# Fitting a nanobody to a helical face of an aldolase

The surface this nanobody covers, on an aldolase sequence from Alphaproteobacteria, is built mainly from two helices. One carries a phenylalanine and several basic side chains. The other runs from an acidic pair through an isoleucine and a tyrosine into a loop.

Target: MPNKKLSTTHEVNHALMTELEFKAVARRNKLLGYWLGDMMGLDEAAAEDYAIQVVYSDLEEPGDEDVIRKVMADIGENNLDVSEENIRQELDHLIRVARGQIEDESQ

Starting nanobody: EVQLVESGGGLVQAGGSLRLSCAASGSTSNIAIMGWYRQAPGKQRVVVASILNSGSTKYSNSVKGRFTISRDNAKNTVYLQMNSLKPEDTAVYYCWLLNRDDDFYWGQGTQVTVSS

Structure prediction before any mutation:
Amino acid sequence: MPNKKLSTTHEVNHALMTELEFKAVARRNKLLGYWLGDMMGLDEAAAEDYAIQVVYSDLEEPGDEDVIRKVMADIGENNLDVSEENIRQELDHLIRVARGQIEDESQ
Amino acid sequence: EVQLVESGGGLVQAGGSLRLSCAASGSTSNIAIMGWYRQAPGKQRVVVASILNSGSTKYSNSVKGRFTISRDNAKNTVYLQMNSLKPEDTAVYYCWLLNRDDDFYWGQGTQVTVSS
Repeated sequence: MPNKKLSTTHEVNHALMTELEFKAVARRNKLLGYWLGDMMGLDEAAAEDYAIQVVYSDLEEPGDEDVIRKVMADIGENNLDVSEENIRQELDHLIRVARGQIEDESQ
Repeated sequence: EVQLVESGGGLVQAGGSLRLSCAASGSTSNIAIMGWYRQAPGKQRVVVASILNSGSTKYSNSVKGRFTISRDNAKNTVYLQMNSLKPEDTAVYYCWLLNRDDDFYWGQGTQVTVSS
């Protein structure tokens, strides 16, 4: 069956979010939640609940601004020494970690 | 393993309504989040609505006030009530589920087509 002819590279960048990329973003957000939960001194159960809230926060609008807004508020409430730039750098790191984990699990 | 089965899609006139259902079966004891995303032809997949196991809900701005997500815990079923439908809502709608062990599942999708 012939595939739909793809348009220019610019339109390909907007075309599809794969199941794997959706899973990777959710995993990245959960990893961020655990990273911050550790800094907040949360026990295992509380850290998991916090991580799920971080995943949930990013489910309203495209992009990362919802998750950044949530965690920056939590950082302020807990007096953590973590800047927005630190969070953006950590998100960039953690998406790569998340993709690797998902690739390993997909064998 | 979890299986997700969507139903309720179809063709509807602008301004009309549809109700989508998604039944989860299998290992459903540790569900954290369920939801819906949609994909129009040539567009990226976008989250439409989500619901926590606690019942808290979120909606994308494009559907706020028109769509309602709800859950029947006894049936492990999530619903999407879609009112005031617009041609821009035309898409394949996918049910998805994230459990507390980071497992992610999604269904086959159901087509919603809104004609002017």

Numbering is sequential along each chain. Every structure and outcome here is a computer prediction, with nothing measured. Each variant is compared with the parent, the best design so far.

## p.Ile33Tyr/p.Tyr59Lys/p.Phe104Asn

This combination is expected to reduce affinity. In CDR1, Tyr33 keeps isoleucine's contacts with target Ile52 and Tyr56 but loses Leu59. In CDR3, Asn104 holds target Phe22 but gives up packing on Lys23. Binder position 59 only grazes the target either way. The nanobody shifts, and two CDR2 hydrogen bonds to target Tyr56 disappear.

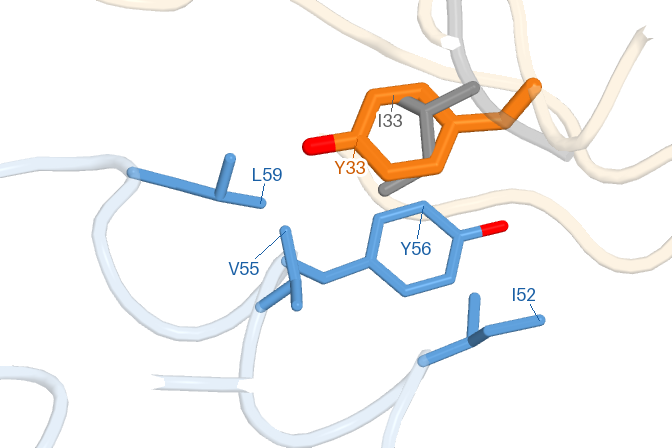
p.Ile33Tyr, old side chain gray and new orange, with target Ile52, Val55, Tyr56 and Leu59 in blue. Only one of the repeated predictions is pictured each time, with dashes for its possible hydrogen bonds; a bond that most other predictions lack is treated as absent in the text.

## p.Arg100Met

Methionine at this CDR3 position is predicted to improve binding greatly. Arginine formed salt bridges with target Glu48 and Asp49. Methionine instead packs against Glu48 and Ile52, preserving the backbone hydrogen bond to Lys30. As the pose adjusts, binder Leu52 gains contacts with target Ile52 and Gln53. Exposed salt bridges compete with water, so nonpolar packing may be worth more here. This variant becomes the parent.

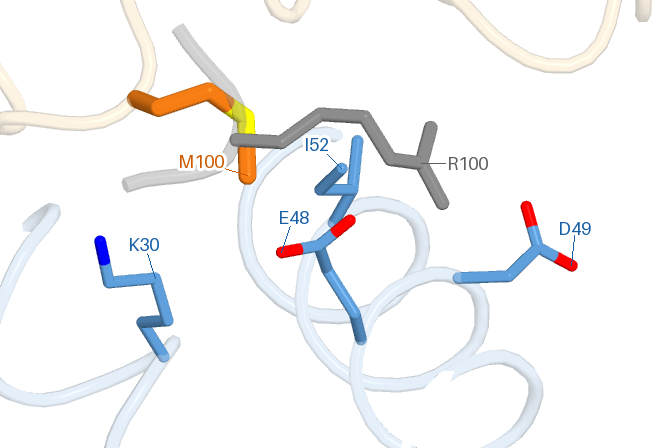
p.Arg100Met with target Lys30, Glu48, Asp49 and Ile52.

## p.Asn53Met/p.Lys58Tyr

These CDR2 changes come out far behind in the prediction. Asn53 brushed target Ile52, while Met53 finds no stable partner. Tyr58 lies against target Tyr56, as lysine did. Those small differences explain little, though the shifted pose also separates binder Met100 from target Glu48.

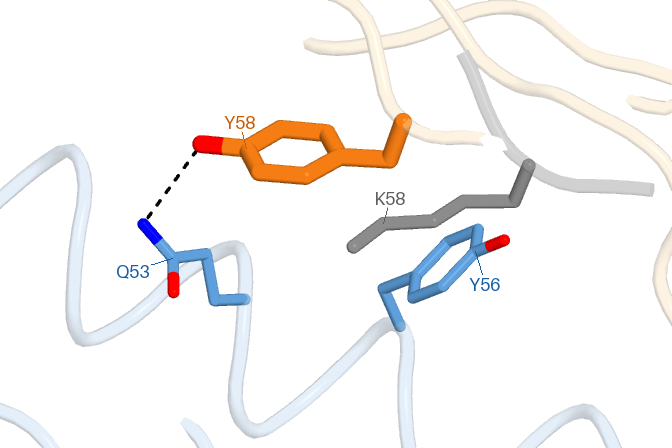
p.Lys58Tyr with target Gln53 and Tyr56.

## p.Ser54Ala/p.Leu98Ala/p.Asp102Glu

By the model, this trio is much less likely to bind, and no reliable complex emerges. In the parent, Ser54 in CDR2 and Leu98 in CDR3 only skim the target, while Asp102 forms salt bridges with target Arg27 and Lys30. Which change does the damage is unclear.

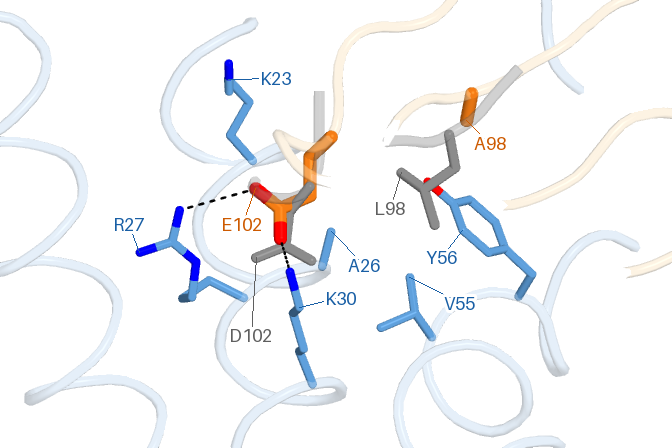
p.Asp102Glu and p.Leu98Ala with target Lys23, Ala26, Arg27, Lys30, Val55 and Tyr56.

## p.Asp103Gln

This single CDR3 change is expected to reduce affinity sharply. Asp103 made a salt bridge with target Lys23, whereas neutral glutamine makes no lasting contact. The nanobody moves, and binder Leu52 leaves target Ile52 and Gln53. The charge pair probably helps hold the whole binder in place.

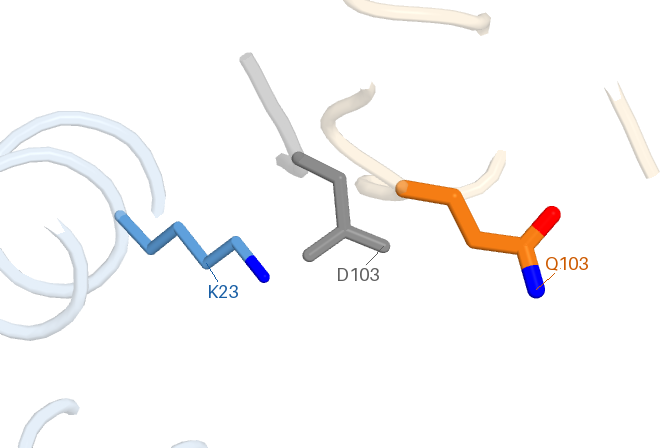
p.Asp103Gln with target Lys23.

## p.Ala32Leu/p.Ile33Ala/p.Phe104Ile

Predicted binding is badly impaired by this set. Leu32 keeps alanine's contact with target Ile52, but Ala33 hardly reaches that residue and loses Tyr56. Phe104 lay against target Met1, Phe22, Ala26 and Leu59, while isoleucine just grazes Phe22 and Ala26. Thinner packing on both helices is a plausible cause.

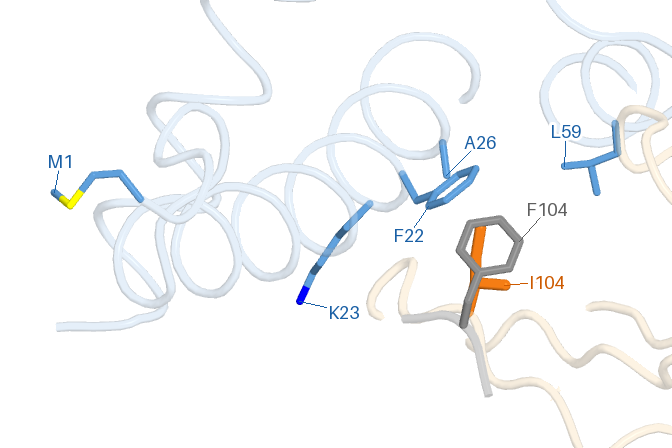
p.Phe104Ile with target Met1, Phe22, Lys23, Ala26 and Leu59.

## p.Met100Glu/p.Asp102Leu

The pair falls far behind the parent in the prediction. Glu100 retains the backbone hydrogen bond to target Lys30 but loses methionine's packing, and brings negative charge toward an acidic patch. Leu102 still touches target Arg27 and Lys30 but cannot form salt bridges. Both changes appear mismatched to their surroundings.

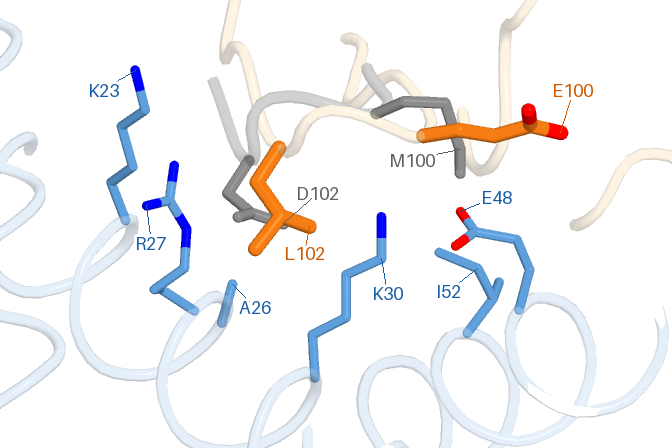
p.Asp102Leu and p.Met100Glu with target Lys23, Ala26, Arg27, Lys30, Glu48 and Ile52.

## p.Asn53Val/p.Asp102Tyr/p.Phe104Ile

The model rates this variant much less likely to bind. Val53 loses asparagine's faint contact, and Ile104 reaches only target Phe22 and Lys23. Tyr102 trades both salt bridges for packing on target Lys30, Ile52 and Val55, which may be poor compensation on such a basic surface.

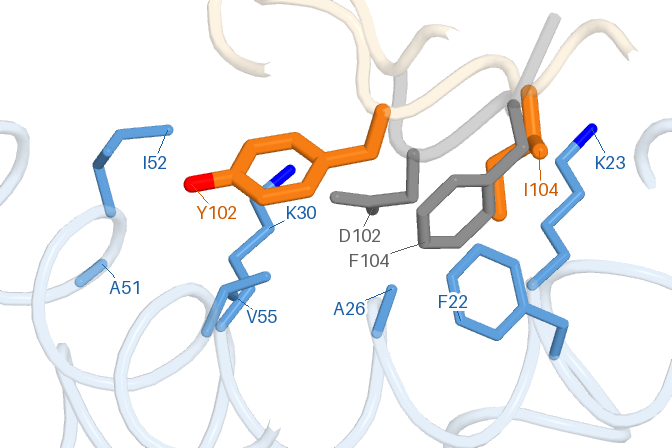
p.Asp102Tyr and p.Phe104Ile with target Phe22, Lys23, Ala26, Lys30, Ala51, Ile52 and Val55.

## p.Leu98Phe

A large drop in affinity is expected from this change alone. Leucine scarcely met target Val55, while phenylalanine packs against both Val55 and Ile52. However, the pose shifts, costing binder Asp101 its backbone hydrogen bond to target Arg27 and binder Leu52 its contact with Ile52. The ring seems to gain contact by displacing its neighbors.

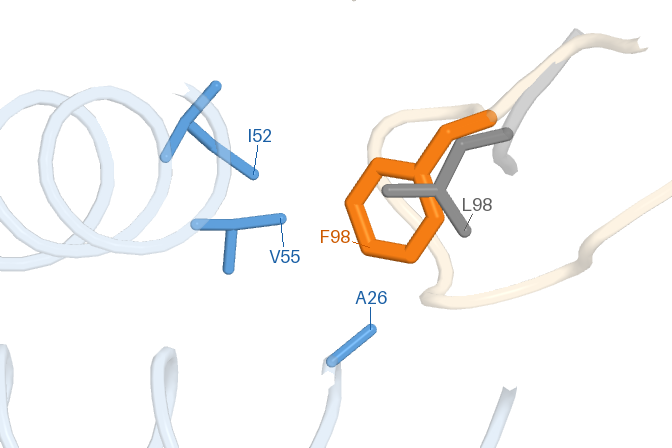
p.Leu98Phe with target Ala26, Ile52 and Val55.

## p.Ile33Leu/p.Phe104His

Together these are predicted to impair binding. Leu33 reproduces isoleucine's contacts with target Ile52 and Tyr56, but His104 keeps only Phe22 among phenylalanine's partners. The nanobody also shifts, parting binder Leu52 from target Gln53. Either change could be responsible.

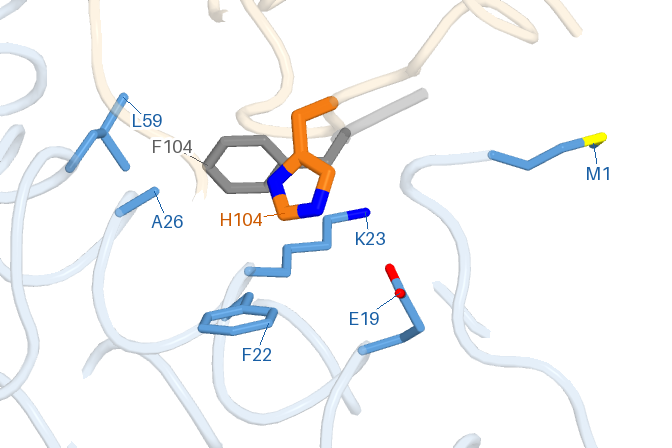
p.Phe104His with target Met1, Glu19, Phe22, Lys23, Ala26 and Leu59.

## p.Leu98Trp/p.Asp101Trp/p.Asp102Trp

Three tryptophans in CDR3 leave the design far behind in the prediction. Trp98 now packs on target Phe22, Lys23 and Ala26, and Trp102 reaches across to the other helix, hydrogen-bonding to Glu48. But Trp101 loses the backbone bond to target Arg27, and both of Asp102's salt bridges vanish. Bulk seems a poor substitute for matched charge.

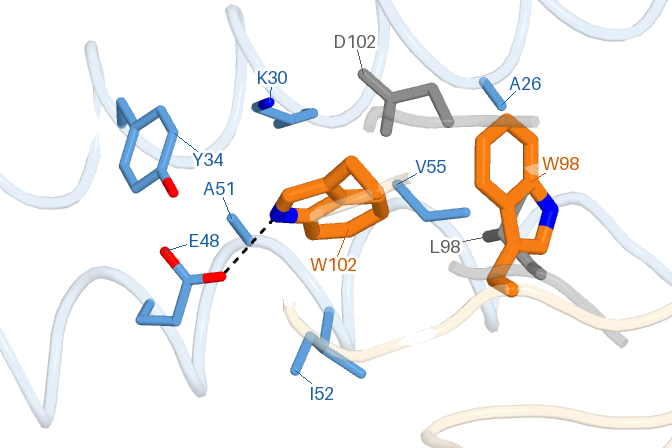
p.Asp102Trp and p.Leu98Trp with target Ala26, Lys30, Tyr34, Glu48, Ala51, Ile52 and Val55.

## p.Asp102Glu/p.Phe104Gln

This pairing is expected to enhance affinity. Glu102, one carbon longer than aspartate, keeps the salt bridges to target Arg27 and Lys30 and adds packing on Lys23. Gln104 retains only target Phe22, which binder Leu98 now touches too. The pose holds. Neither change is isolated, but glutamate is evidently compatible with this site despite its earlier showing. Both carry forward.

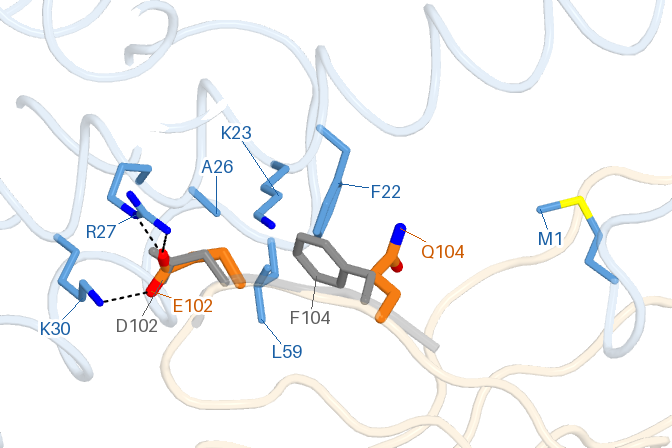
p.Asp102Glu and p.Phe104Gln with target Met1, Phe22, Lys23, Ala26, Arg27, Lys30 and Leu59.

## p.Glu102Asp/p.Asp103Ser

With these two changes, the model finds binding much less likely. Asp102 keeps both salt bridges but packs only on target Arg27. Ser103 cannot replace the salt bridge to target Lys23, and binder Leu98 and Gln104 slip off Phe22. The result echoes the earlier removal of charge at 103.

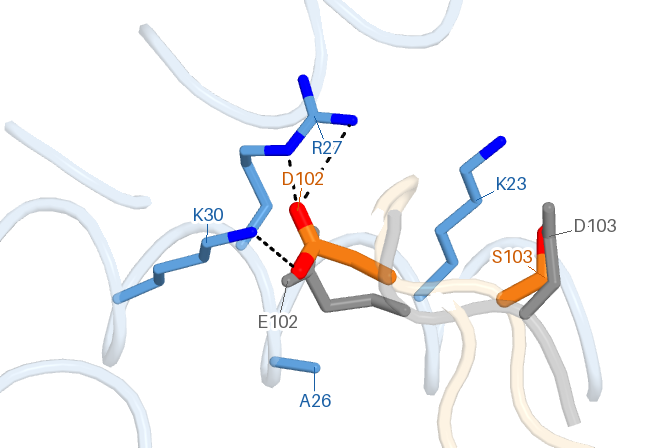
p.Glu102Asp and p.Asp103Ser with target Lys23, Ala26, Arg27 and Lys30.

## p.Lys58Asp/p.Leu98Glu

These acidic replacements are predicted to impair binding severely, leaving no trustworthy pose. In the parent, Lys58 packs and hydrogen-bonds with target Tyr56, and Leu98 rests on target Phe22. Carboxylates probably suit neither aromatic neighbor.

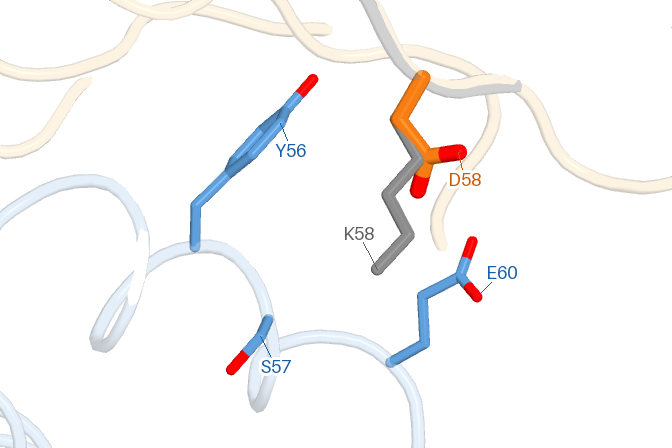
p.Lys58Asp, overlaid on the parent's pose, with target Tyr56, Ser57 and Glu60.

## p.Gln104Leu

Leucine here comes out behind in the prediction. It packs on target Phe22 just as glutamine did, while a hydrogen bond between binder Ser50 and target Tyr56 disappears elsewhere. The local contacts do not explain the preference.

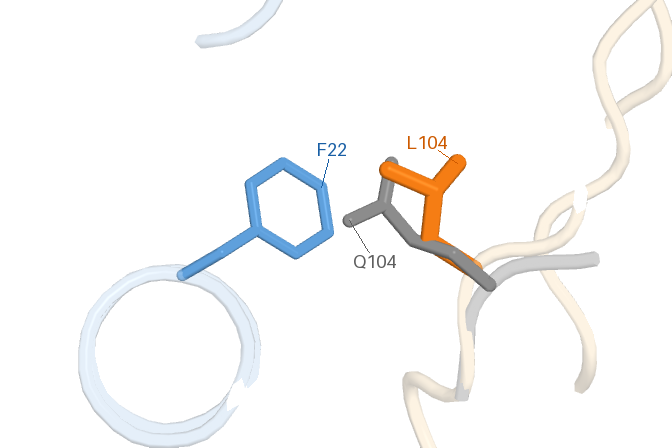
p.Gln104Leu with target Phe22.

## p.Asn53Arg/p.Ser54Asn/p.Lys58Phe

This CDR2 set is predicted to improve binding. Positions 53 and 54 had no persistent contacts. Now Arg53 forms a salt bridge with target Glu48 and packs on Ile52, while Asn54 meets Asp49. Phe58 keeps lysine's packing on target Tyr56, though binder positions 58 and 50 lose their hydrogen bonds to it. Engaging the acidic pair plausibly helps, but the credit belongs to the set, which becomes the parent.

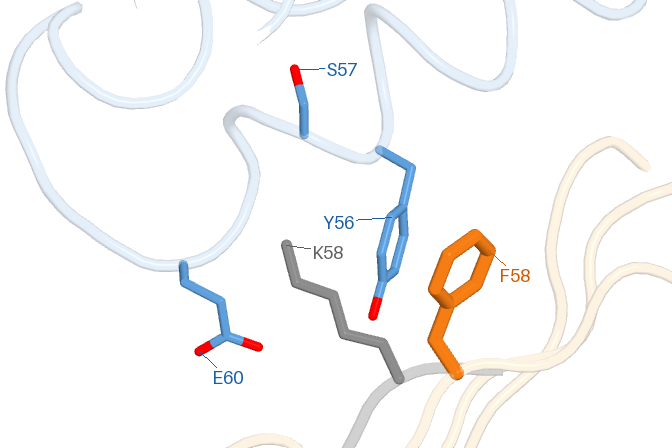
p.Lys58Phe with target Tyr56, Ser57 and Glu60.

## p.Leu52Tyr/p.Glu102Ala/p.Gln104Met

Affinity is expected to fall steeply with these changes, and no dependable pose is found. The parent's Leu52 fits against target Ile52, Gln53 and Tyr56, where tyrosine may be too large. Alanine cannot make Glu102's salt bridges, and methionine's effect beside target Phe22 is unknown.

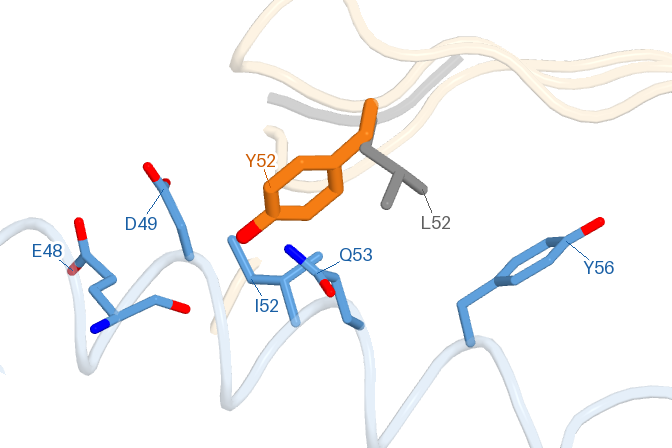
p.Leu52Tyr, overlaid on the parent's pose, with target Glu48, Asp49, Ile52, Gln53 and Tyr56.

## The resulting design

The best design carries p.Asn53Arg/p.Ser54Asn/p.Lys58Phe/p.Arg100Met/p.Asp102Glu/p.Phe104Gln. It comes out far ahead of the start in the prediction, with a confidently modelled interface.

Final nanobody: EVQLVESGGGLVQAGGSLRLSCAASGSTSNIAIMGWYRQAPGKQRVVVASILRNGSTFYSNSVKGRFTISRDNAKNTVYLQMNSLKPEDTAVYYCWLLNMDEDQYWGQGTQVTVSS

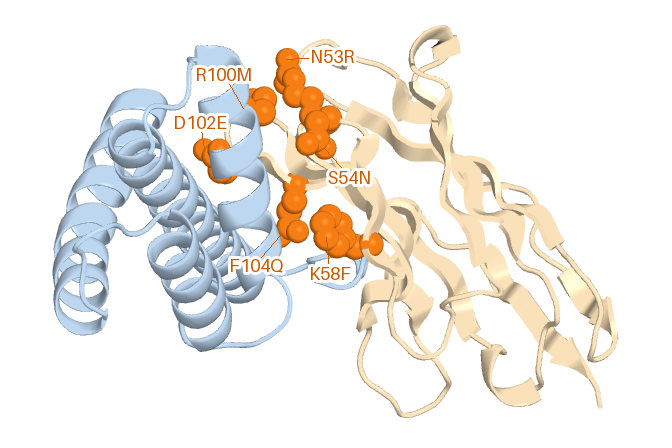
The final complex, target pale blue and binder pale orange, with changed side chains as orange spheres.

## What this target wants

The predictions favor acidic side chains at binder positions 102 and 103, facing target Lys23, Arg27 and Lys30. Every variant that removed either charge fell far behind.

Around target Ile52 and Tyr56, they favor nonpolar packing from binder Ile33, Leu52, Phe58 and especially Met100, the only change to give a predicted gain alone. Target Glu48 and Asp49 are met by binder Arg53 and Asn54, which were tested only as part of a set. Beside target Phe22, the preferred binder residues are Leu98 and Gln104.

The predictions argue against aromatic bulk at binder positions 98 and 102 and, more tentatively, against acids at 58, 98 and 100. A new contact is of little use if making it moves the nanobody off those it already has.